# Mutating a nanobody against a tetracycline repressor-like domain

The target is a tetracyclin repressor-like C-terminal domain-containing protein from Halopseudomonas pachastrellae, possibly just one domain of it. The site is mostly helical, with a few loop residues, and mixes nonpolar and charged side chains. All structures and binding effects here are computed, and none is measured.

Target sequence: MHVVSPSLVSPEQRFAAALKQAQAAGEIRPEVDCDRLARLLQAQVIGLRCFTERATDAAHFVELAEDMGALLATYLTP

Starting nanobody (VHH, 119 residues): QVQLAETGGGLVQPGGARTLSCAASESFSGFDAIGWYRQAPGKPRELVAEIVLGVLADYGDSLKGRFTISRDNAANTVNLQMNNLAPEDTALYYCNAERLGIYDDEDYWGQGTQVTVSS

Here is the predicted structure of the unmutated complex.
């Protein structure tokens, strides 16, 4: 029984669709594989939430969040 | 349990405009995707518009331009502006919010608000 997930669209598919639309608008470089990027972003969101649950050192959380932002920026159109 | 409440539905003449609003019992900043789906009788539910990761707006096919999604952080609402409405836009419009979790993803739906465009 599915209690909380009536949609047939996975979170990865939602991220990918949004990225592809942004790419078509010229906001993301045309050579970017949006399906791969969507998987990376999904993993990063889950990882950050897991790290937040376990974090005992705020500096490591901040470093991780900055690294995730820097990685995403490498996909944007300059 | 997150509660989503849609408002703004009703009867609209062809060519008309309407704004739908979705309010949530929790801050929308905590969700990874939030937006609108619609379902017409006998058709599958389809994406209308959503805001992903707080910054990416994604629209259903051929709806960009006529429909605009926006978030009002002060009111904690996600709004859908619909312009140049036609009978094919007649549907039950649902608010949806999604949050990825460590063990389970969370996916919430409102009860829907009916938009009817007279032919």
């Amino acid at each position: 029984m599915h209690v909380v997930s009536p949609s047939l669209v996975s979170p990865e598919q939602r991220f990918a669709a949004a990225l592809k639309q942004a790419q078509a608008a010229g906001e993301i470089r045309p050579e970017v594989d949006c399906d791969r990027l969507a998987r990376l972003l999904q993993a990063q969101v889950i990882g950050l939430r897991c790290f937040t649950e376990r974090a005992t050192d705020a500096a490591h959380f901040v470093e991780l969040a900055e690294d995730m932002g820097a990685l995403l920026a490498t996909y944007l159109t300059p | 349990q997150v509660q989503l409440a849609e408002t703004g539905g009703g009867l609209v003449q062809p060519g008309g405009a309407r704004t739908l609003s979705c309010a949530a019992s929790e801050s929308f900043s905590g969700f990874d995707a939030i937006g609108w789906y619609r379902q017409a009788p006998g058709k599958p539910r389809e994406l209308v518009a959503e805001i992903v990761l707080g910054v990416l707006a994604d629209y259903g096919d051929s709806l960009k331009g006529r429909f605009t999604i926006s978030r009002d952080n002060a009111a904690n609402t996600v709004n859908l502006q619909m312009n140049n409405l036609a009978p094919e836009d007649t549907a039950l419009y649902y608010c949806n919010a999604e949050r990825l979790g460590i063990y389970d993803d969370e996916d919430y739906w409102g009860q829907g608000t009916q938009v009817t465009v007279s032919s």

Numbering runs sequentially along each chain and follows no antibody scheme. Every mutation is in the binder, and each design is built on and compared with the baseline, the best sequence so far.

## 1. p.Gly101Arg and p.Glu106Ser

Both positions lie in CDR3. The starting nanobody has no reliable placement on the target, so neither has known contacts. After these mutations, the binder shows a predicted loss in affinity. The more positive loop still yields no dependable pose, leaving the loss unexplained, and the baseline stays.

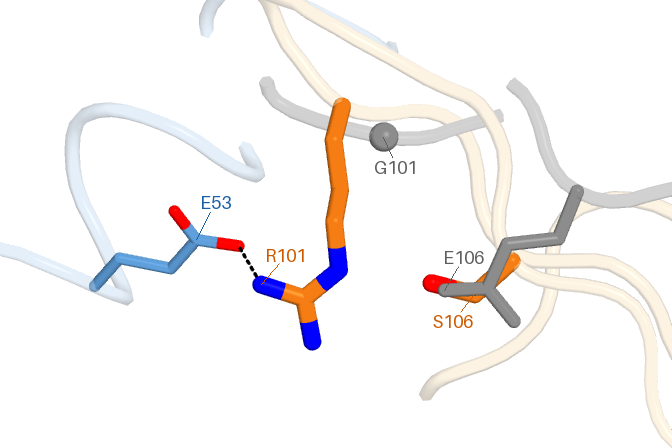
The p.Gly101Arg and p.Glu106Ser mutations with target Glu53, showing old side chains in gray, new ones in orange and target residues in blue. Each close-up shows one of several predicted models, with close polar atoms joined by dashes; a bond that most other predictions lack is treated as absent in the text.

## 2. p.Ile102Pro

Ile102, in CDR3, likewise has no assignable partner. Modelled binding by the proline variant resembles that of the baseline. Proline restricts the backbone, but the placement remains uncertain and the mutation is not kept.

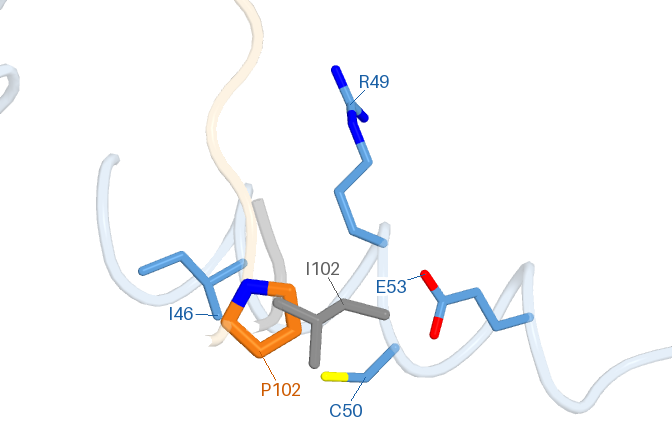
The p.Ile102Pro mutation with target Ile46, Arg49, Cys50 and Glu53.

## 3. p.Glu98Lys

This reverses a charge in CDR3, where the contacts of Glu98 are unknown. The mutation is predicted to benefit binding and becomes the baseline. A credible pose emerges, with Lys98 against target Arg14. Two neighboring positive charges do not explain a gain, so losing glutamate may matter more than acquiring lysine.

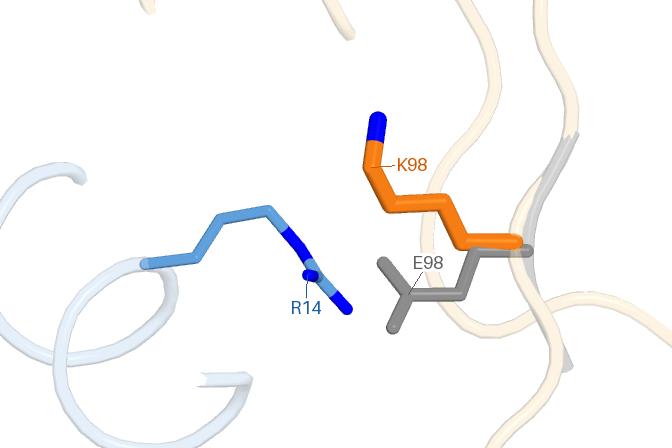
The p.Glu98Lys mutation with target Arg14, the two binders superimposed.

## 4. p.Leu53Val

Leu53, in CDR2, nestles against target Phe15, Leu41 and Leu72. The computed change in binding is a decrease, and leucine stays. The pose becomes unreliable. Valine is also nonpolar, but is probably too short to span this patch.

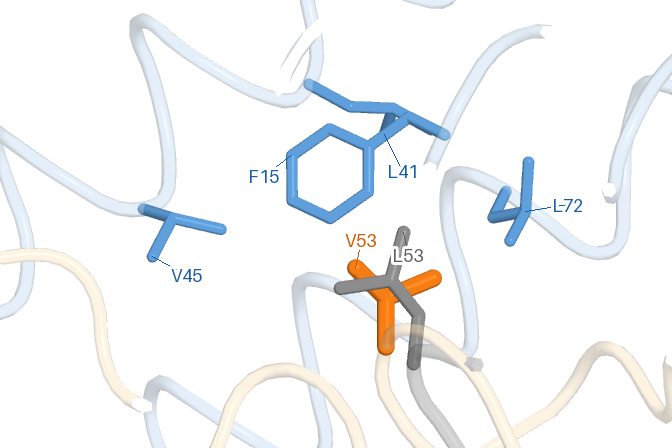
The p.Leu53Val mutation with target Phe15, Leu41, Val45 and Leu72.

## 5. p.Leu56Trp

Leu56, also in CDR2, rests on target Ala18, Leu19 and Leu72. The sequence containing tryptophan is expected to bind more loosely and is dropped. The model no longer settles on a placement, perhaps because the large, rigid indole cannot fit where leucine does.

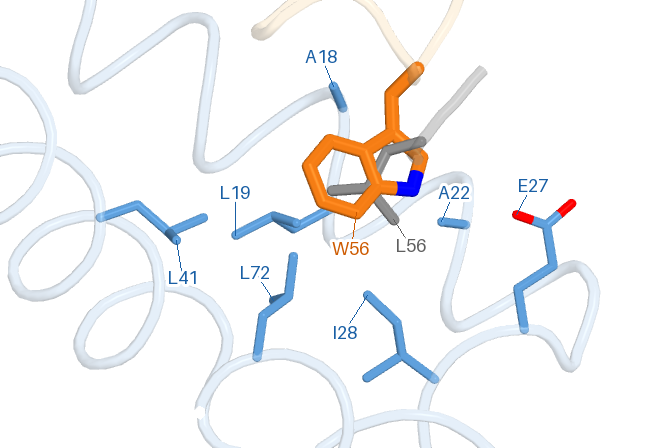
The p.Leu56Trp mutation with target Ala18, Leu19, Ala22 and Leu72 among the residues drawn.

## 6. p.Leu53Ser and p.Val55Asp

In CDR2, Leu53 covers target Phe15, Leu41 and Leu72, while Val55 also meets Leu72. After these mutations, predicted affinity falls sharply, and both are discarded. No trustworthy pose remains. Polar and charged groups are probably costly to bury on this oily surface, though the two effects cannot be separated.

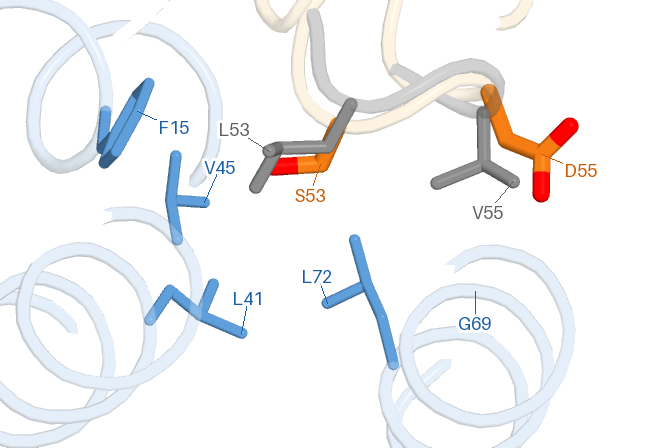
The p.Leu53Ser and p.Val55Asp mutations with target Phe15, Leu41, Val45, Gly69 and Leu72, the two binders superimposed.

## 7. p.Lys98Leu

Lys98, in CDR3, lies against the like-charged target Arg14. Modelled binding by the leucine variant far surpasses that of the baseline, which it replaces.

Leu98 packs against target Pro11 and Arg14. Binder Glu50 now forms a salt bridge with Arg14, while binder Asp32 moves its bridge from Arg14 to target Arg49. Leucine plausibly removes repulsion while still covering the hydrocarbon part of the arginine.

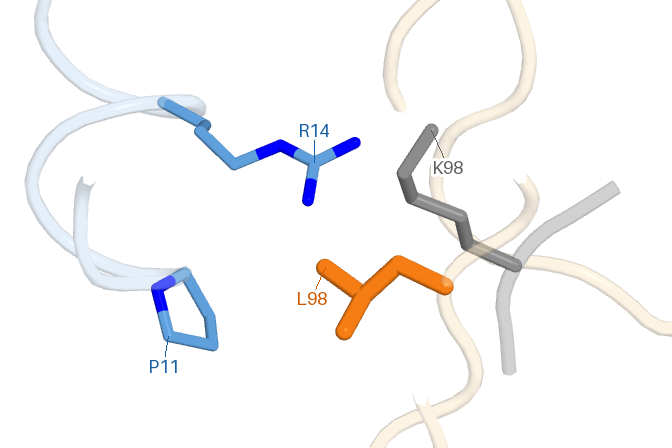
The p.Lys98Leu mutation with target Pro11 and Arg14.

## 8. p.Val52Ile and p.Asn96Met

Val52, in CDR2, contacts target Phe15 and Ala18, and Asn96, in CDR3, hydrogen-bonds to target Arg14. The pair is predicted to be highly detrimental and is not kept.

Ile52 keeps its partners and also reaches Arg14. Met96 leans on that arginine without a hydrogen bond, and binder Leu98 loses contact with it. Crowding the charged group while removing a polar partner may account for the loss.

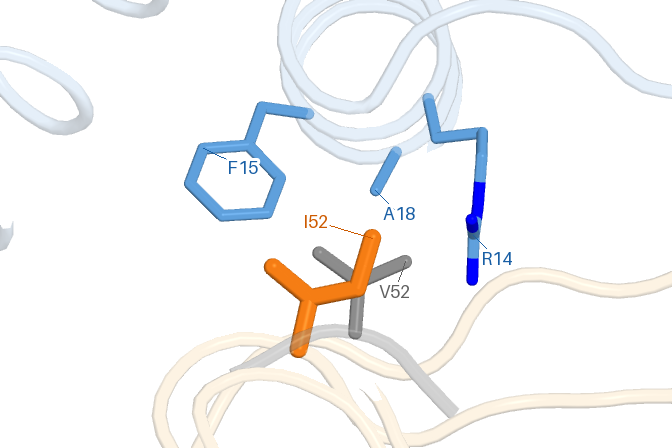
The p.Val52Ile mutation with target Arg14, Phe15 and Ala18.

## 9. p.Ala33Lys and p.Tyr59Leu

Ala33, in CDR1, only grazes target Arg14. Tyr59, in CDR2, hydrogen-bonds through its backbone to target Gln21. The computed change is a large decrease in binding, so the baseline stands. The placement becomes uncertain. Lysine could repel Arg14, but removing the tyrosine ring may also contribute.

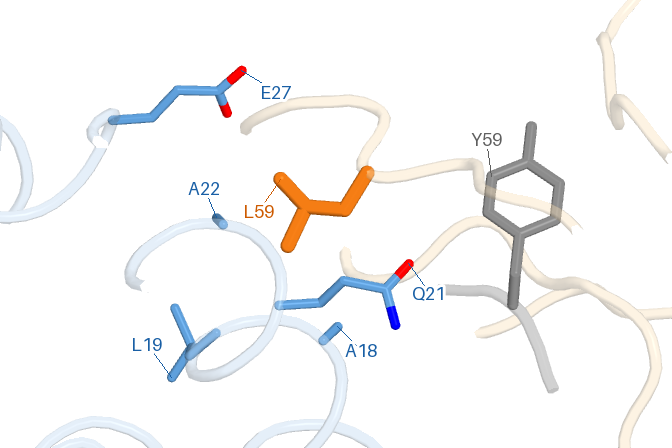
The p.Tyr59Leu mutation with target Ala18, Leu19, Gln21, Ala22 and Glu27, the two binders superimposed.

## 10. p.Leu98Tyr and p.Ile102Ala

In CDR3, Leu98 touches target Pro11 and Arg14, and Ile102 touches target Cys50. The sequence containing both mutations is expected to bind more loosely and is set aside.

The new residues keep the same partners. Elsewhere, binder Gly30 loses its backbone hydrogen bond to target Arg49, and binder Asp107 its salt bridge with Arg14. The altered side-chain sizes may shift the loops slightly.

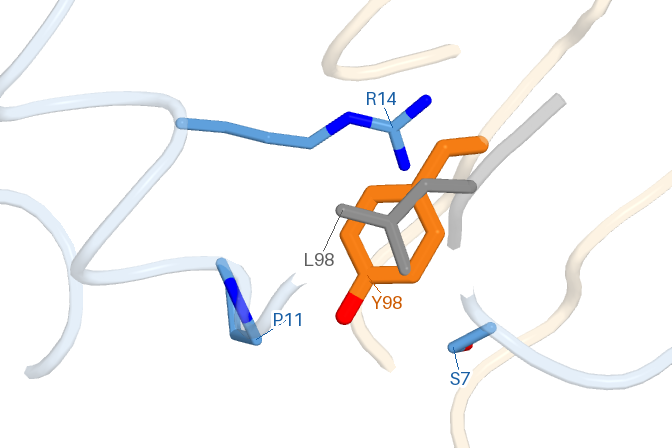
The p.Leu98Tyr mutation with target Ser7, Pro11 and Arg14.

## 11. p.Ala33Phe and p.Asp58Ala

Ala33, in CDR1, brushes target Arg14. Asp58, in CDR2, contacts target Ala17 and Ala18 and hydrogen-bonds to Gln21. After these mutations, the binder shows a predicted gain in affinity, and both enter the baseline.

Phe33 spreads over target Pro11, Arg14 and Phe15, while Ala58 retains only Ala18. The added ring packing, or removing a charge beside two alanines, may outweigh the lost contacts, which include the bond from binder Gly30 to target Arg49.

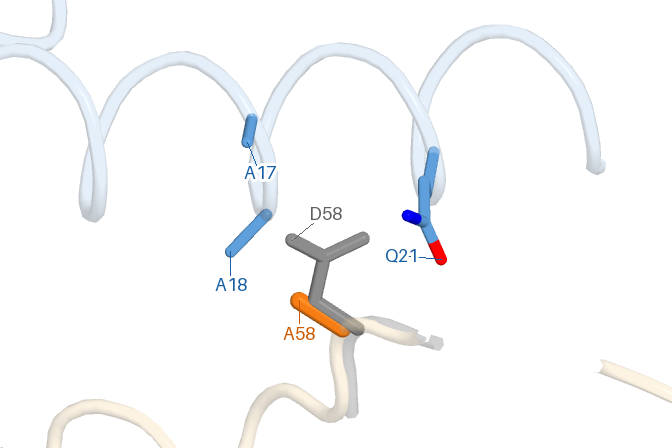
The p.Asp58Ala mutation with target Ala17, Ala18 and Gln21.

## 12. p.Leu98Lys

Leu98, in CDR3, now rests on target Pro11. Modelled binding by the lysine variant trails that of the baseline, so leucine stays. Lys98 gives up Pro11 and again brings a positive charge near target Arg14, supporting the interpretation of design 7.

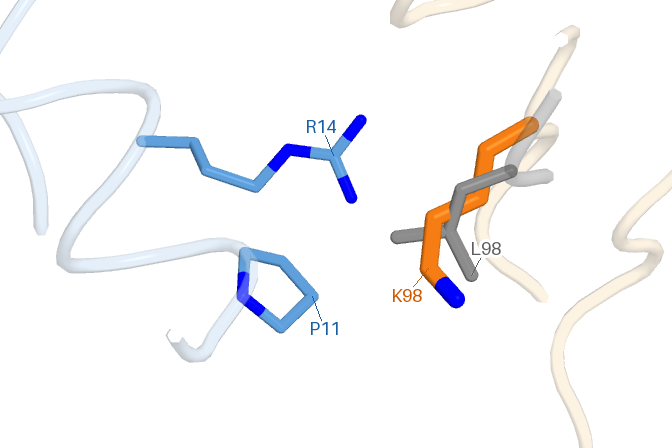
The p.Leu98Lys mutation with target Pro11 and Arg14.

## 13. p.Phe33Asp and p.Leu100Met

Phe33, in CDR1, covers target Pro11, Arg14 and Phe15. Leu100, in CDR3, meets target Pro11, Phe15, Val45 and Ile46. The pair is predicted to be detrimental and is discarded.

Asp33 forms a salt bridge with Arg14, but binder Glu50 loses its own. Met100 trades Ile46 for target Gln42 and adds a backbone hydrogen bond to target Arg49. Swapping one bridge for another probably fails to repay the lost aromatic packing.

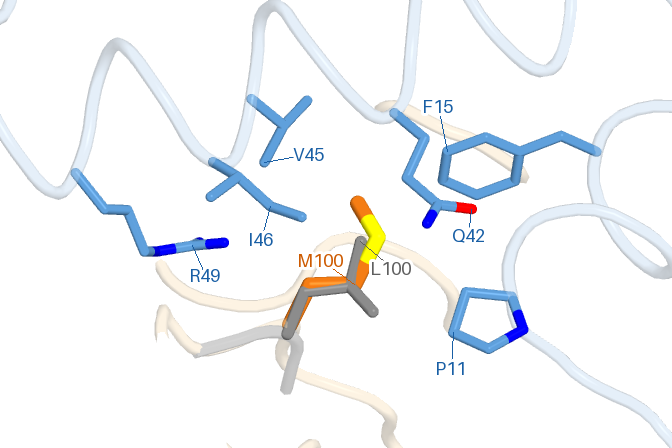
The p.Leu100Met mutation with target Pro11, Phe15, Gln42, Val45, Ile46 and Arg49.

## 14. p.Asp32Met and p.Ile102Pro

Asp32, in CDR1, forms a salt bridge with target Arg49. Ile102, in CDR3, contacts target Cys50 and Glu53. The computed change in binding is an increase, and this becomes the baseline.

The pose shifts. Met32 lies on target Pro11 and Phe15, Pro102 moves to target Ala58 and Phe61, and binder Leu53 adds target Met68 and Gly69. Binder Leu98 and Leu100 leave Pro11. The rearranged nonpolar packing seems to outweigh the lost bridge. Proline alone is neutral in design 2, but that background has no reliable pose, so neither mutation can take sole credit.

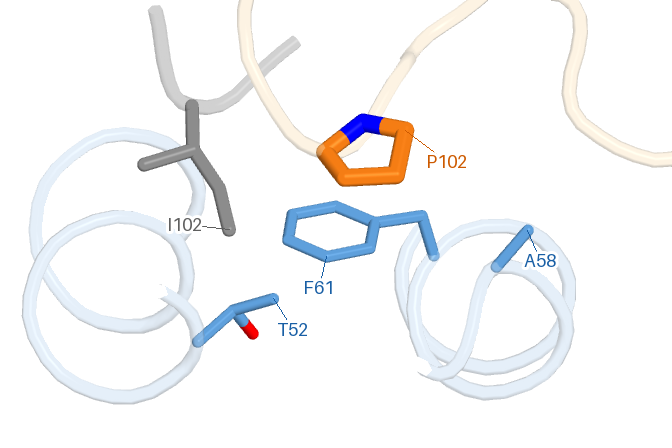
The p.Ile102Pro mutation with target Thr52, Ala58 and Phe61, the two binders superimposed.

## 15. p.Asp104Glu

Asp104, in CDR3, hydrogen-bonds to target Arg49 through its backbone. The sequence containing glutamate is expected to bind about as tightly, and aspartate stays. Glu104 keeps both the bond and the charge, so its extra length probably matters little.

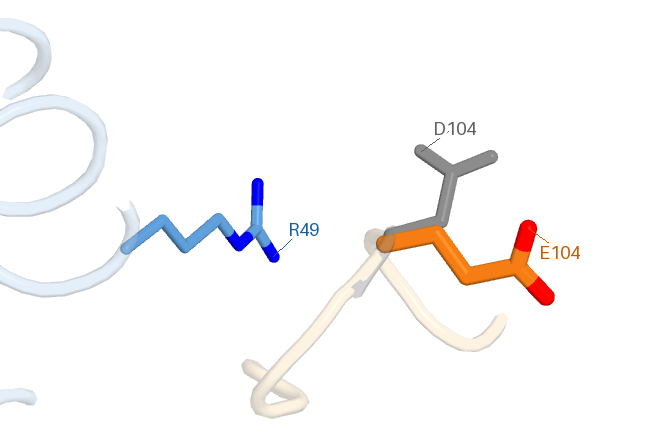
The p.Asp104Glu mutation with target Arg49.

## 16. p.Glu50Arg

Glu50, in CDR2, forms a salt bridge with target Arg14. After the mutation, the binder shows a predicted loss in affinity, so glutamate is retained. Arg50 only skims target Arg14, Ala17, Ala18 and Gln21, and binder Tyr59 loses its bond to Gln21. Replacing the attraction with a like charge is the likely cost.

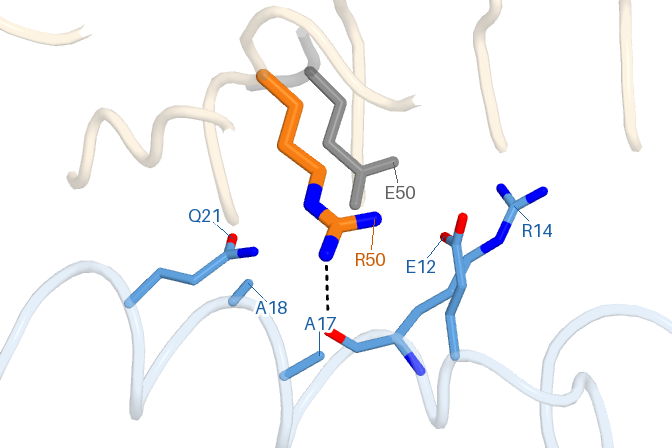
The p.Glu50Arg mutation with target Glu12, Arg14, Ala17, Ala18 and Gln21.

## 17. p.Leu53Phe and p.Val55Ser

In CDR2, Leu53 contacts target Phe15, Leu41, Met68, Gly69 and Leu72, and Val55 shares the last two. Modelled binding by this variant falls far behind the baseline, and it is dropped.

Phe53 gains target Ala65 but loses Leu41 and Leu72. Ser55 still touches Leu72 and hydrogen-bonds to the Gly69 backbone, while binder Leu56 leaves Leu72. The new bond apparently cannot offset the disrupted aliphatic cluster.

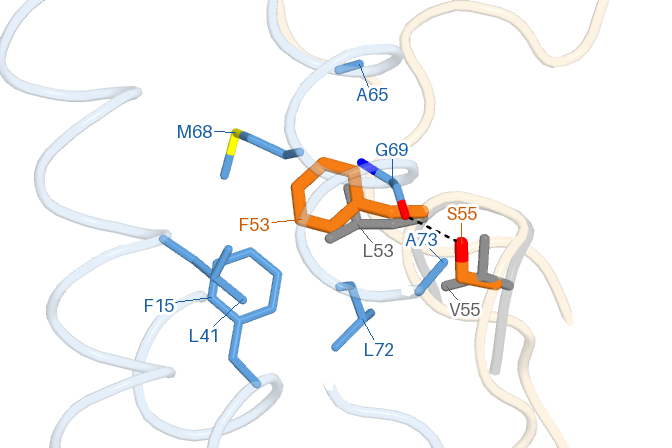
The p.Leu53Phe and p.Val55Ser mutations with target Phe15, Leu41, Ala65, Met68, Gly69, Leu72 and Ala73.

## 18. p.Tyr103Glu

Tyr103, in CDR3, makes only glancing contact with target Arg49 and Thr56. The mutation is predicted to be neutral and is not adopted. Glu103 lightly touches target Arg49 and Ala55 without a salt bridge, suggesting a peripheral position.

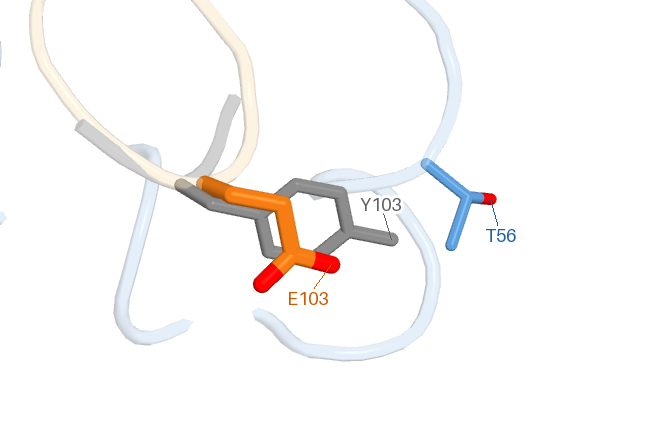
The p.Tyr103Glu mutation with target Thr56.

## 19. p.Gly101Asn

Gly101, in CDR3, makes a backbone hydrogen bond to target Arg49. The computed change in binding is a decrease, and glycine stays. Asn101 preserves the bond, so the contacts offer no explanation. The loop may need glycine's backbone freedom.

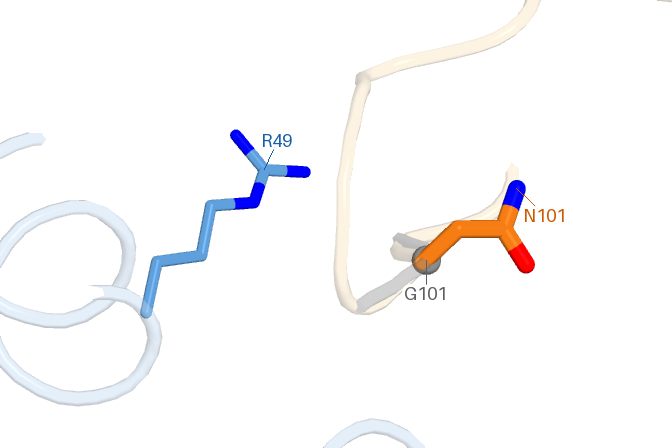
The p.Gly101Asn mutation with target Arg49.

## What the predictions favor

Design 14 is the best overall, with a confidently modelled interface and far better predicted binding than the start. It carries p.Asp32Met, p.Ala33Phe, p.Asp58Ala, p.Glu98Leu and p.Ile102Pro.

Final sequence: QVQLAETGGGLVQPGGARTLSCAASESFSGFMFIGWYRQAPGKPRELVAEIVLGVLAAYGDSLKGRFTISRDNAANTVNLQMNNLAPEDTALYYCNALRLGPYDDEDYWGQGTQVTVSS

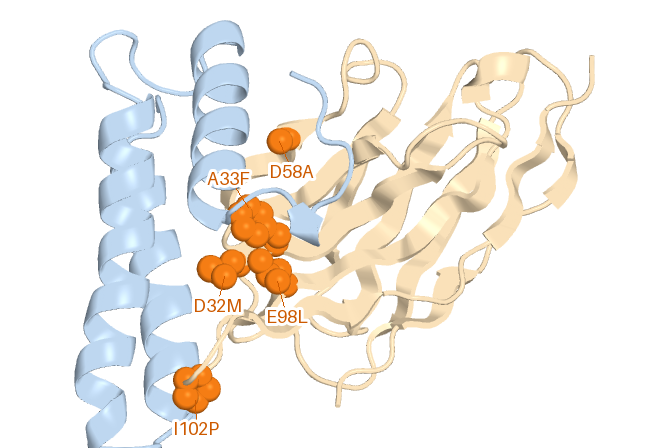
The final complex, with the target in pale blue, the binder in pale orange and side chains that differ from the start as orange spheres.

The predictions favor a nonpolar center. Binder Leu53, Val55 and Leu56 cluster around target Leu72, with Leu53 also reaching Phe15 and Leu41. Medium-sized aliphatic side chains suit this patch: variants that shorten 53, put rings at 53 or 56, or make 55 polar all fare worse. Binder Met32 and Phe33 cover target Pro11 and Phe15, while Leu100 and Pro102 meet target Phe61. Met32, Phe33 and Pro102 each arrive with a second mutation, so their individual value is uncertain.

Around target Arg14, the models favor an acid at binder position 50 and uncharged leucine at 98. Target Arg49 takes backbone hydrogen bonds from binder Gly101 and Asp104 and a salt bridge from Asp105. Glycine is preferred at 101, whereas 103 and 104 tolerate glutamate.

The predictions argue against positive charge near Arg14, against removing its polar partners, and against trading well-fitted nonpolar packing for an extra hydrogen bond or salt bridge.